# Substitutions in a minibinder against an octanoyltransferase

The target was an octanoyltransferase from Actinomycetota.

Target sequence: MVDYVVTGLSANSVPYSEALQQQRAMHADVVAGRAPDTVILLEHPSVYTAGKRTEPDERPTDGTPVIDVDRGGKITWHGPGQLVGYPILHLSEPIDVVGYVRRLESILIDVLAELGVTGERVDGRSGVWIRGVQRDEKIAAIGIRVAEGVTMHGFALNCSNTFEAYDAIVACGIRDAGITSISRVLGRTVTPKDVVPLIVARFDREFDTERETAA

Starting binder sequence: GEDRERDYYVTIQARDADGNEVAPVTVKVTATSPERLRSETPEFLADAIGVPLEDVRAAVEAAIAQ

All structures and binding outcomes here were computed predictions, not measurements.

## Val25Tyr

Judged against the starting design, Val25Tyr conferred diminished predicted binding. Val25, on the binder's second strand, had rested against target Glu93 and Ile95, whereas the tyrosine found no lasting partner. A compact, branched side chain probably suited this spot beside the target loop better than a long aromatic one. The starting design remained the current lead.

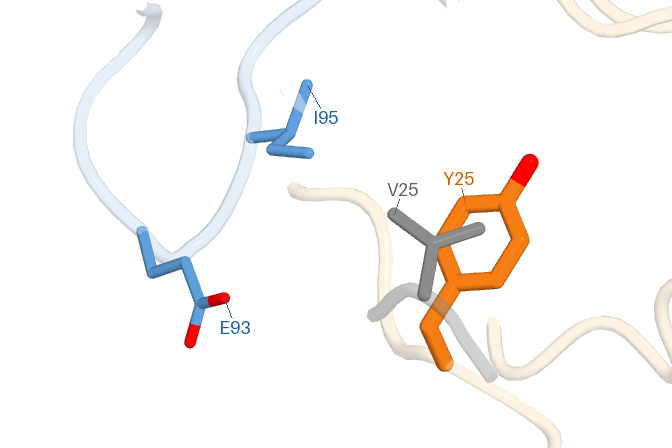
Val25Tyr, with the old side chain in gray, the new one in orange, and target Glu93 and Ile95 in blue. Throughout, dashed lines are the polar contacts of just the one model drawn; the text counts only contacts that most of the models share.

## Thr26Ile and Lys28Trp

For predicted binding, Thr26Ile with Lys28Trp was very harmful. Both original residues, on the binder's second strand, had formed backbone hydrogen bonds with target Ile95. Thr26 also bonded through its backbone to target Glu93, and Lys28 lay against target Pro94 and Asp96. The variant could not be placed reliably on the target. Extra bulk may have disrupted the backbone pairing, but neither substitution could be blamed individually, and both were dropped.

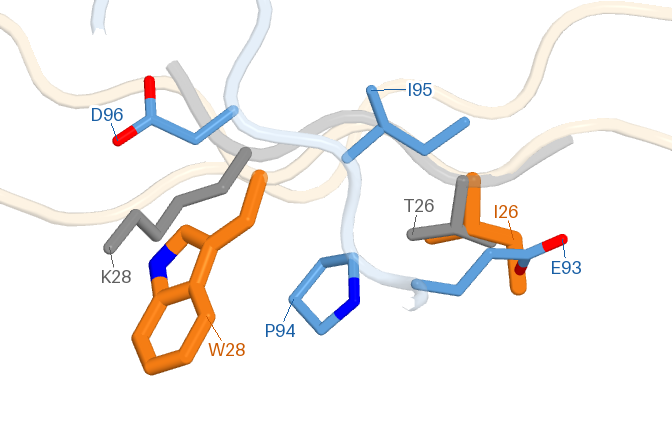
Thr26Ile and Lys28Trp laid onto the earlier design's pose, beside target Glu93, Pro94, Ile95 and Asp96.

## Pro24Trp

Pro24Trp, applied to this binder, yielded a much looser predicted binder. Pro24 sat in the loop before the binder's second strand and only grazed target Glu93. With tryptophan there, no dependable binding arrangement emerged. So faint a contact did not explain the loss, though proline's rigid backbone may have helped position the strand. Pro24 stayed.

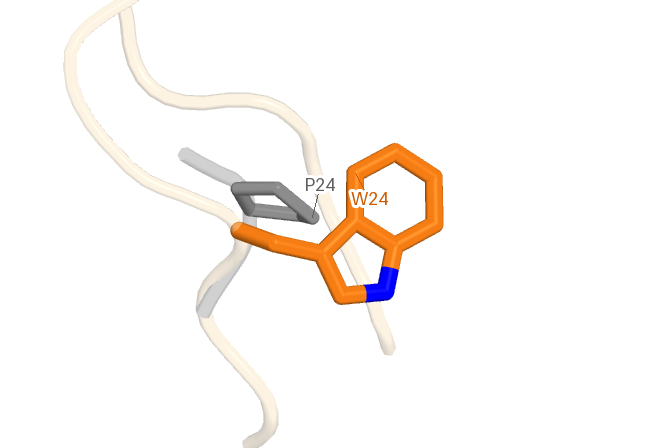
Pro24Trp laid onto the earlier design's pose, with no target residue near enough to be drawn.

## Thr41Phe

Compared with the current lead, Thr41Phe was predicted to bind more strongly. Thr41, in the binder's first helix, had made no consistent contact with the target, while phenylalanine reached Val98 on a target helix. The larger, nonpolar ring presumably covered hydrophobic surface that threonine could not. This design became the current lead.

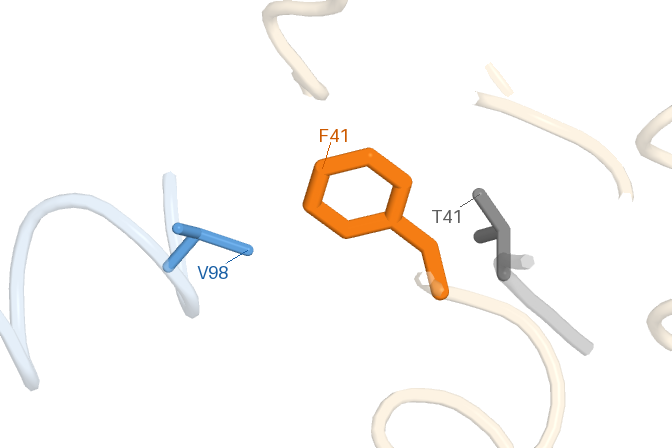
Thr41Phe shown with target Val98.

## Gly50Pro

What Gly50Pro produced was weaker predicted binding. Gly50, in the loop after the binder's first helix, had only brushed target Lys52 and Arg145. Proline settled against Arg145, and binder Asp47 gained a hydrogen bond to the backbone of target Gly73. These gains did not account for the decline. Glycines at helix ends often adopt backbone angles that proline cannot, so strain was a possible cause. The substitution was not kept.

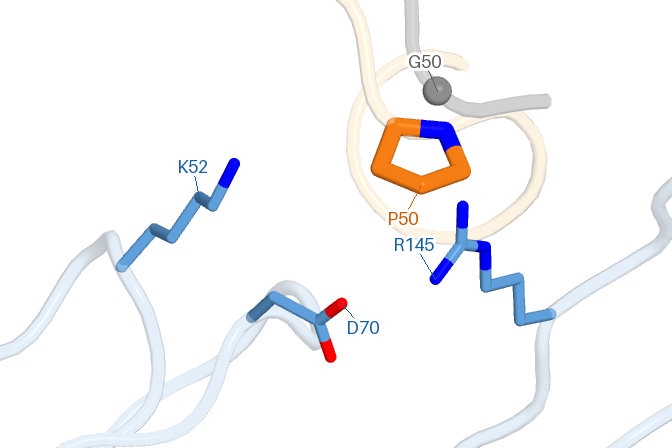
Gly50Pro shown with target Lys52, Asp70 and Arg145.

## Val25Arg and Asp47Glu

Judged against the current lead, Val25Arg with Asp47Glu conferred greatly diminished binding in the prediction. On the binder's strand, arginine lost the contact Val25 had with target Ile95. In its first helix, glutamate preserved Asp47's salt bridge to target Arg53 and contact with Gly72, adding packing against Arg53 and a hydrogen bond to the target's Gly73 backbone. Binder Glu43, however, lost touch with Arg53.

The loss at position 25 echoed Val25Tyr, but this pair could not show how much each substitution cost. Neither was carried forward.

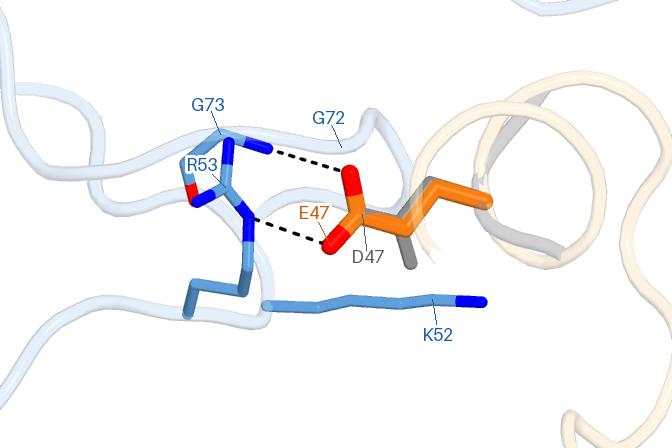
Asp47Glu shown with target Lys52, Arg53, Gly72 and Gly73.

## Ala48Leu

For modelled binding, Ala48Leu was severely harmful. Ala48, in the binder's first helix, had used its backbone to hydrogen-bond with Arg145 and Val146 on a target strand. Leucine pressed against target Val101 and Ile144, and its backbone bonded with Ile144 and Arg145 instead. Binder Phe44 also lost its contact with Val101. Making room for leucine apparently moved the helix out of its preferred alignment with that strand, and alanine was retained.

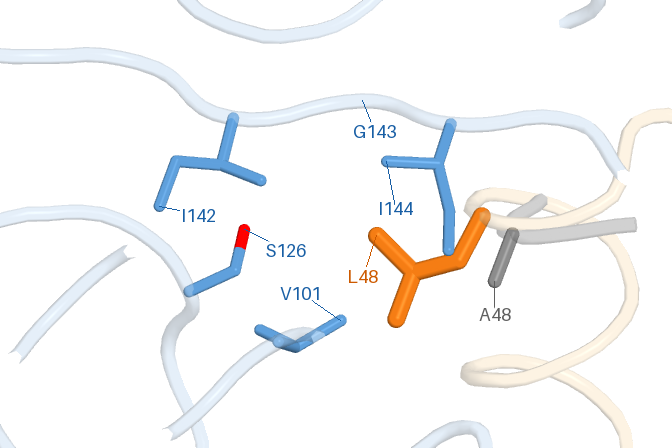
Ala48Leu, with the old binder laid onto the new pose, near target Val101, Ser126, Ile142, Gly143 and Ile144.

## Lys28Leu

Applied to the current lead, Lys28Leu yielded a looser predicted binder. Like lysine, leucine at this strand position touched target Pro94 and Asp96 and kept the backbone bond to Ile95, so the contacts offered no explanation. Lysine's positive charge might have been useful near the acidic Asp96, although no salt bridge was seen. The binder kept Lys28.

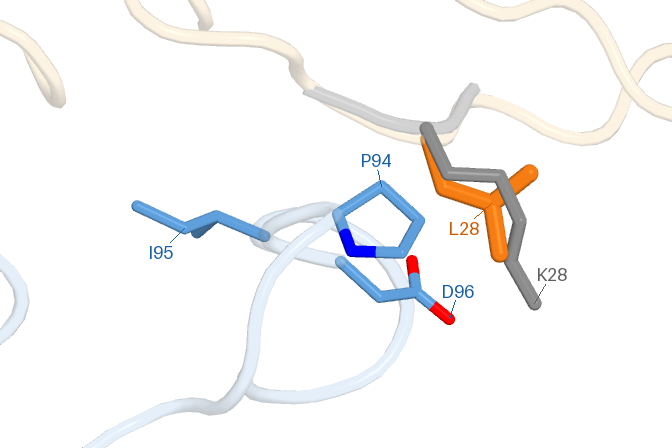
Lys28Leu shown with target Pro94, Ile95 and Asp96.

## Ala46Arg

Set against the current lead, Ala46Arg was about equivalent in predicted binding. Ala46, in the binder's first helix, had scarcely reached target Arg53. The new arginine put a positive charge close to that positive residue, and binder Glu43 lost its contact with it. Any repulsion seemed to cost little, perhaps because both long side chains could move. The current lead was unchanged.

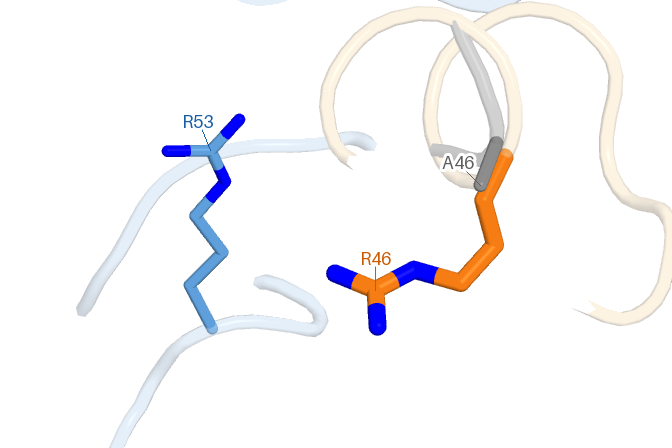
Ala46Arg shown with target Arg53.

## Thr26Ser and Val27Ser

What Thr26Ser and Val27Ser together produced was far weaker computed binding. On the binder's second strand, Ser26 maintained the backbone bond to target Ile95. Ser27 exchanged valine's nonpolar contact with Ile95 for a hydrogen bond to the backbone of target Val97. Binder Val29 and Phe44 picked up target Val98 and Ile144, respectively, while binder Lys28 parted from target Pro94.

Serine lacks the branching that makes threonine and valine good strand formers, so the pair may have loosened the strand as well as shedding hydrophobic contact. Both substitutions were discarded.

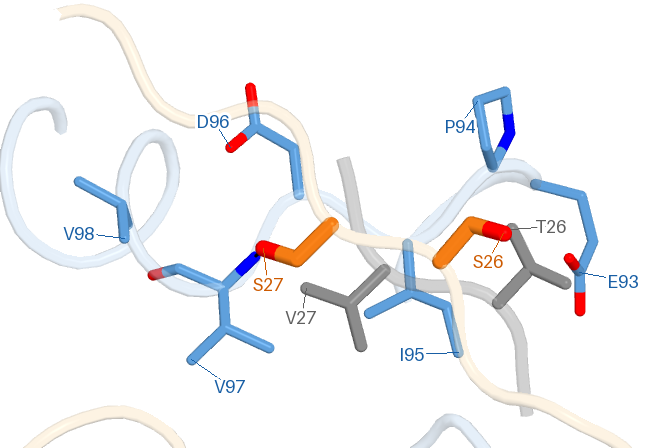
Thr26Ser and Val27Ser shown along target residues Glu93 through Val98.

## Val27Trp

Judged against the current lead, Val27Trp conferred reduced predicted binding. Tryptophan retained this strand position's contact with target Ile95 and extended to target Val97 and Val146. The broader contact did not explain the result, though fitting a large ring here may have strained its surroundings. Val27 remained in the binder.

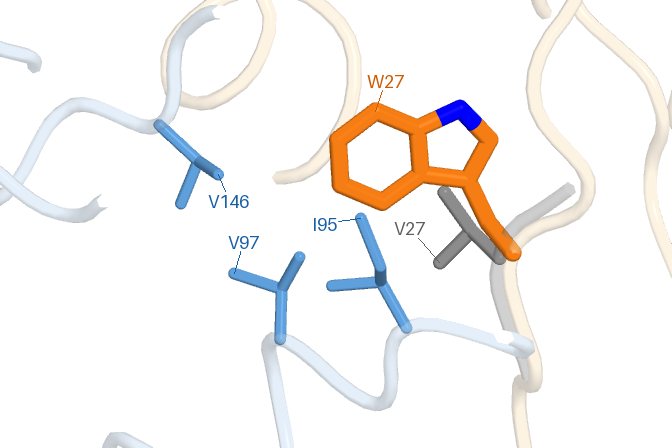
Val27Trp shown with target Ile95, Val97 and Val146.

## Val27Glu

For predicted binding, Val27Glu was highly damaging. Where valine had leaned on target Ile95, glutamate lay against target Asp96 and Val97 and hydrogen-bonded to the backbones of Val97 and Val98. The binder shifted: its Tyr9 and Lys28 left target Pro94, and its Thr26 lost the backbone bond to Ile95, although its Asp47 gained a bond to target Gly73.

Placing a carboxylate at a nonpolar site, next to the negative Asp96, likely outweighed the new hydrogen bonds. The design was set aside.

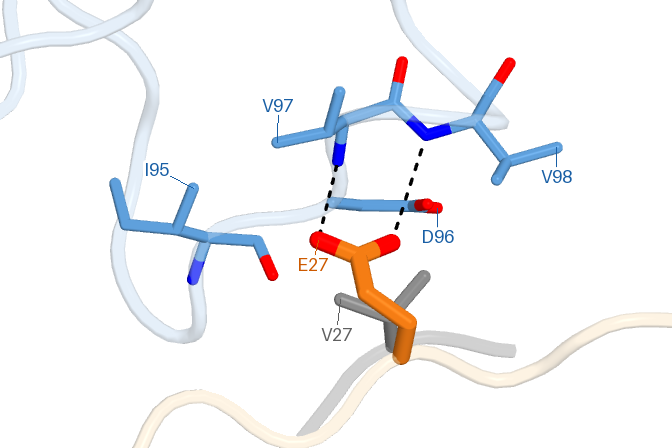
Val27Glu, with the old binder laid onto the new pose, beside target Ile95, Asp96, Val97 and Val98.

## Ile49Tyr

Ile49Tyr, applied to the current lead, yielded a much tighter predicted binder. At the end of the binder's first helix, Ile49 had offered a backbone hydrogen bond to target Arg145. Tyrosine instead nestled against target Val97 and Val146, and binder Phe44 gained contact with target Ile144.

There were losses too: binder Tyr9 and Glu43 separated from target Pro94 and Arg53, respectively, and binder Thr26 lost its backbone bond to target Ile95. An aromatic ring bridging the target's valines appeared to more than compensate. This design, carrying Phe41 and Tyr49, became the current lead.

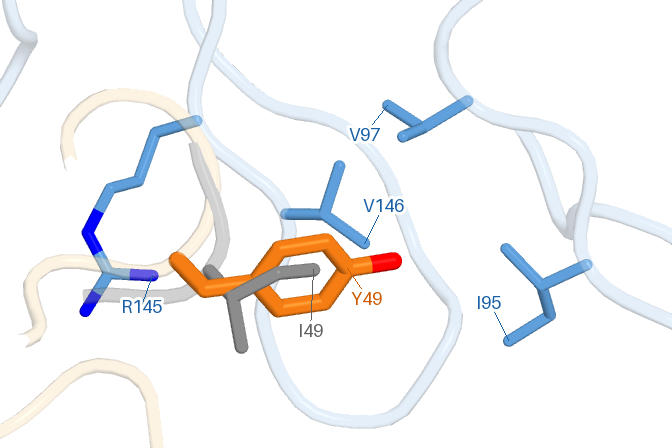
Ile49Tyr shown with target Ile95, Val97, Arg145 and Val146.

## Ala48Val

Compared with the current lead, Ala48Val was weaker in modelled binding. Valine preserved alanine's backbone bond to target Val146 and touched target Val97, Ile144 and Val146. However, the bond to target Arg145 disappeared, and binder Phe44 lost Ile144. As with leucine, a larger side chain seemed to interfere with the helix's close approach to the target strand. Ala48 stayed.

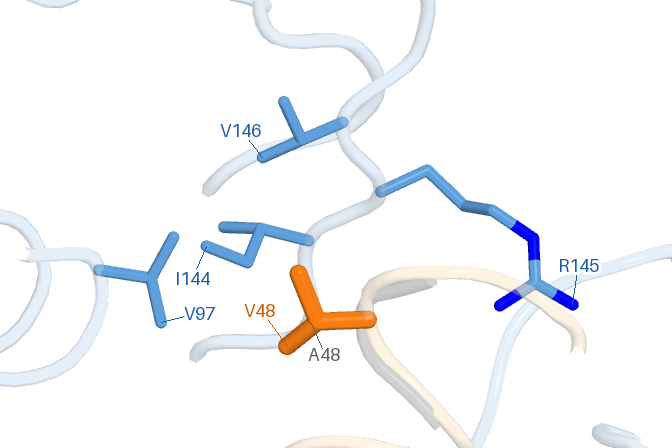
Ala48Val shown with target Val97, Ile144, Arg145 and Val146.

## Thr26Leu and Lys28Leu

What Thr26Leu with Lys28Leu produced was much weaker predicted binding. In the current lead's second strand, Thr26 only skimmed target Ile95, while Lys28 bonded to its backbone and contacted target Pro94 and Asp96. The variant's placement was too uncertain to assign new contacts. Lys28Leu had been unfavorable alone, but in an earlier lead, so its share here was unclear. Neither leucine was adopted.

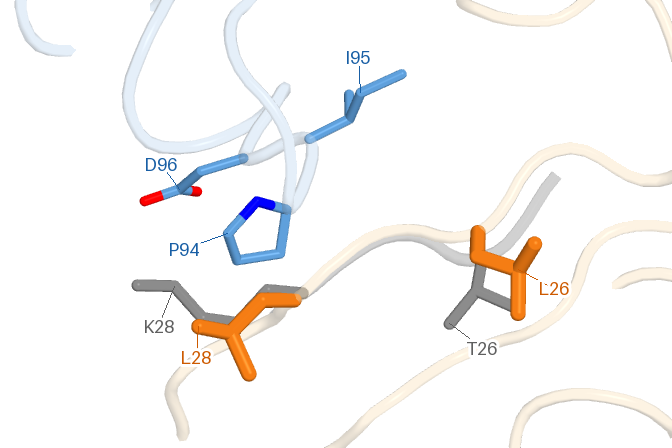
Thr26Leu and Lys28Leu laid onto the earlier design's pose, near target Pro94, Ile95 and Asp96.

## Phe44Leu and Asp47Lys

Judged against the current lead, Phe44Leu with Asp47Lys conferred sharply diminished predicted binding. From the binder's first helix, Phe44 had covered target Val97, Val98, Val101 and Ile144. Binder Asp47 had formed a salt bridge with target Arg53, touched Gly72 and bonded to the Gly73 backbone.

No trustworthy pose was found for the variant. Removing the ring and reversing the charge beside Arg53 were both plausible causes, and their effects could not be separated. Both substitutions were rejected.

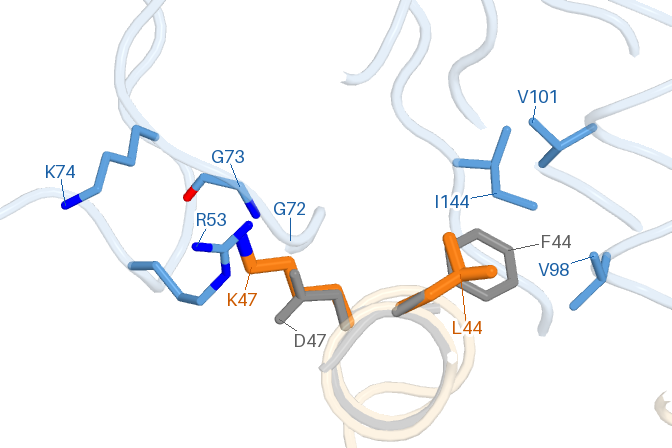
Phe44Leu and Asp47Lys laid onto the earlier design's pose, with target residues including Arg53, Gly72, Val98, Val101 and Ile144.

## Ala17Leu and Tyr49Phe

For predicted binding, Ala17Leu with Tyr49Phe was beneficial. Ala17, in a binder loop, had made a backbone hydrogen bond to target Arg24. Leucine instead lodged among target Arg24, His27, Arg145, Ala147 and Met152, where nonpolar side chains and the arginines' hydrocarbon stems probably suited it.

Binder Phe49 kept tyrosine's contacts with target Val97 and Val146, added Ile95, and made a backbone bond to Arg145 as binder Ala48 lost its own. Binder Tyr9 regained target Pro94, and binder Val25 regained target Glu93 and Ile95. Neither substitution was tested alone, so the credit belonged to the pair, and both were kept.

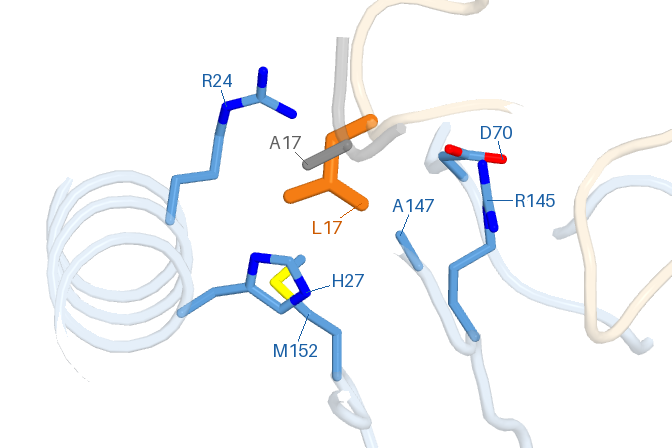
Ala17Leu shown with target Arg24, His27, Asp70, Arg145, Ala147 and Met152.

## Ala17Leu, Thr41Phe and Ile49Phe combined

The best design of the series differed from the start by Ala17Leu, Thr41Phe and Ile49Phe. It was predicted to bind far better than the starting design, and its interface was modelled with confidence.

Final binder sequence: GEDRERDYYVTIQARDLDGNEVAPVTVKVTATSPERLRSEFPEFLADAFGVPLEDVRAAVEAAIAQ

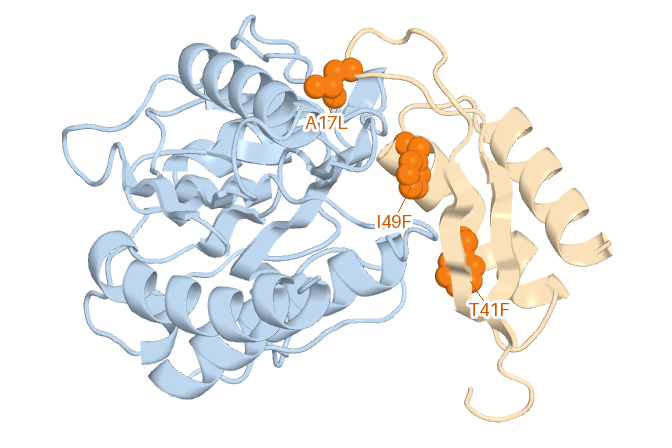
The whole final complex, with the target in pale blue, the binder in pale orange, and side chains that differ from the start as orange spheres.

## What the target wanted from a binder

The predictions favored aromatic side chains on the binder's first helix: Phe41 against target Val98, Phe44 across target Val97, Val98 and Val101, and tyrosine or phenylalanine at 49 against target Val97 and Val146. Binder position 48 did best as a small alanine, its backbone bonded to Val146. Every lead kept the acidic Asp47 opposite target Arg53. The best design also placed a hydrophobic Leu17 against the target patch around His27 and Met152, with binder Asp18 forming a salt bridge to target Arg24.

Along the target loop from Glu93 to Asp96, the predictions favored backbone pairing with the binder's second strand, with compact, branched residues at 25 to 27 and lysine at 28. Every design that altered binder positions 24 to 28 fared worse.

The substitutions to avoid, by these predictions, were bulky aromatics along that stretch, an acid at 27, larger side chains at 48, proline at 50, and Phe44Leu combined with Asp47Lys. Several of these added contacts and still lowered predicted binding, so touching more of the target was not enough.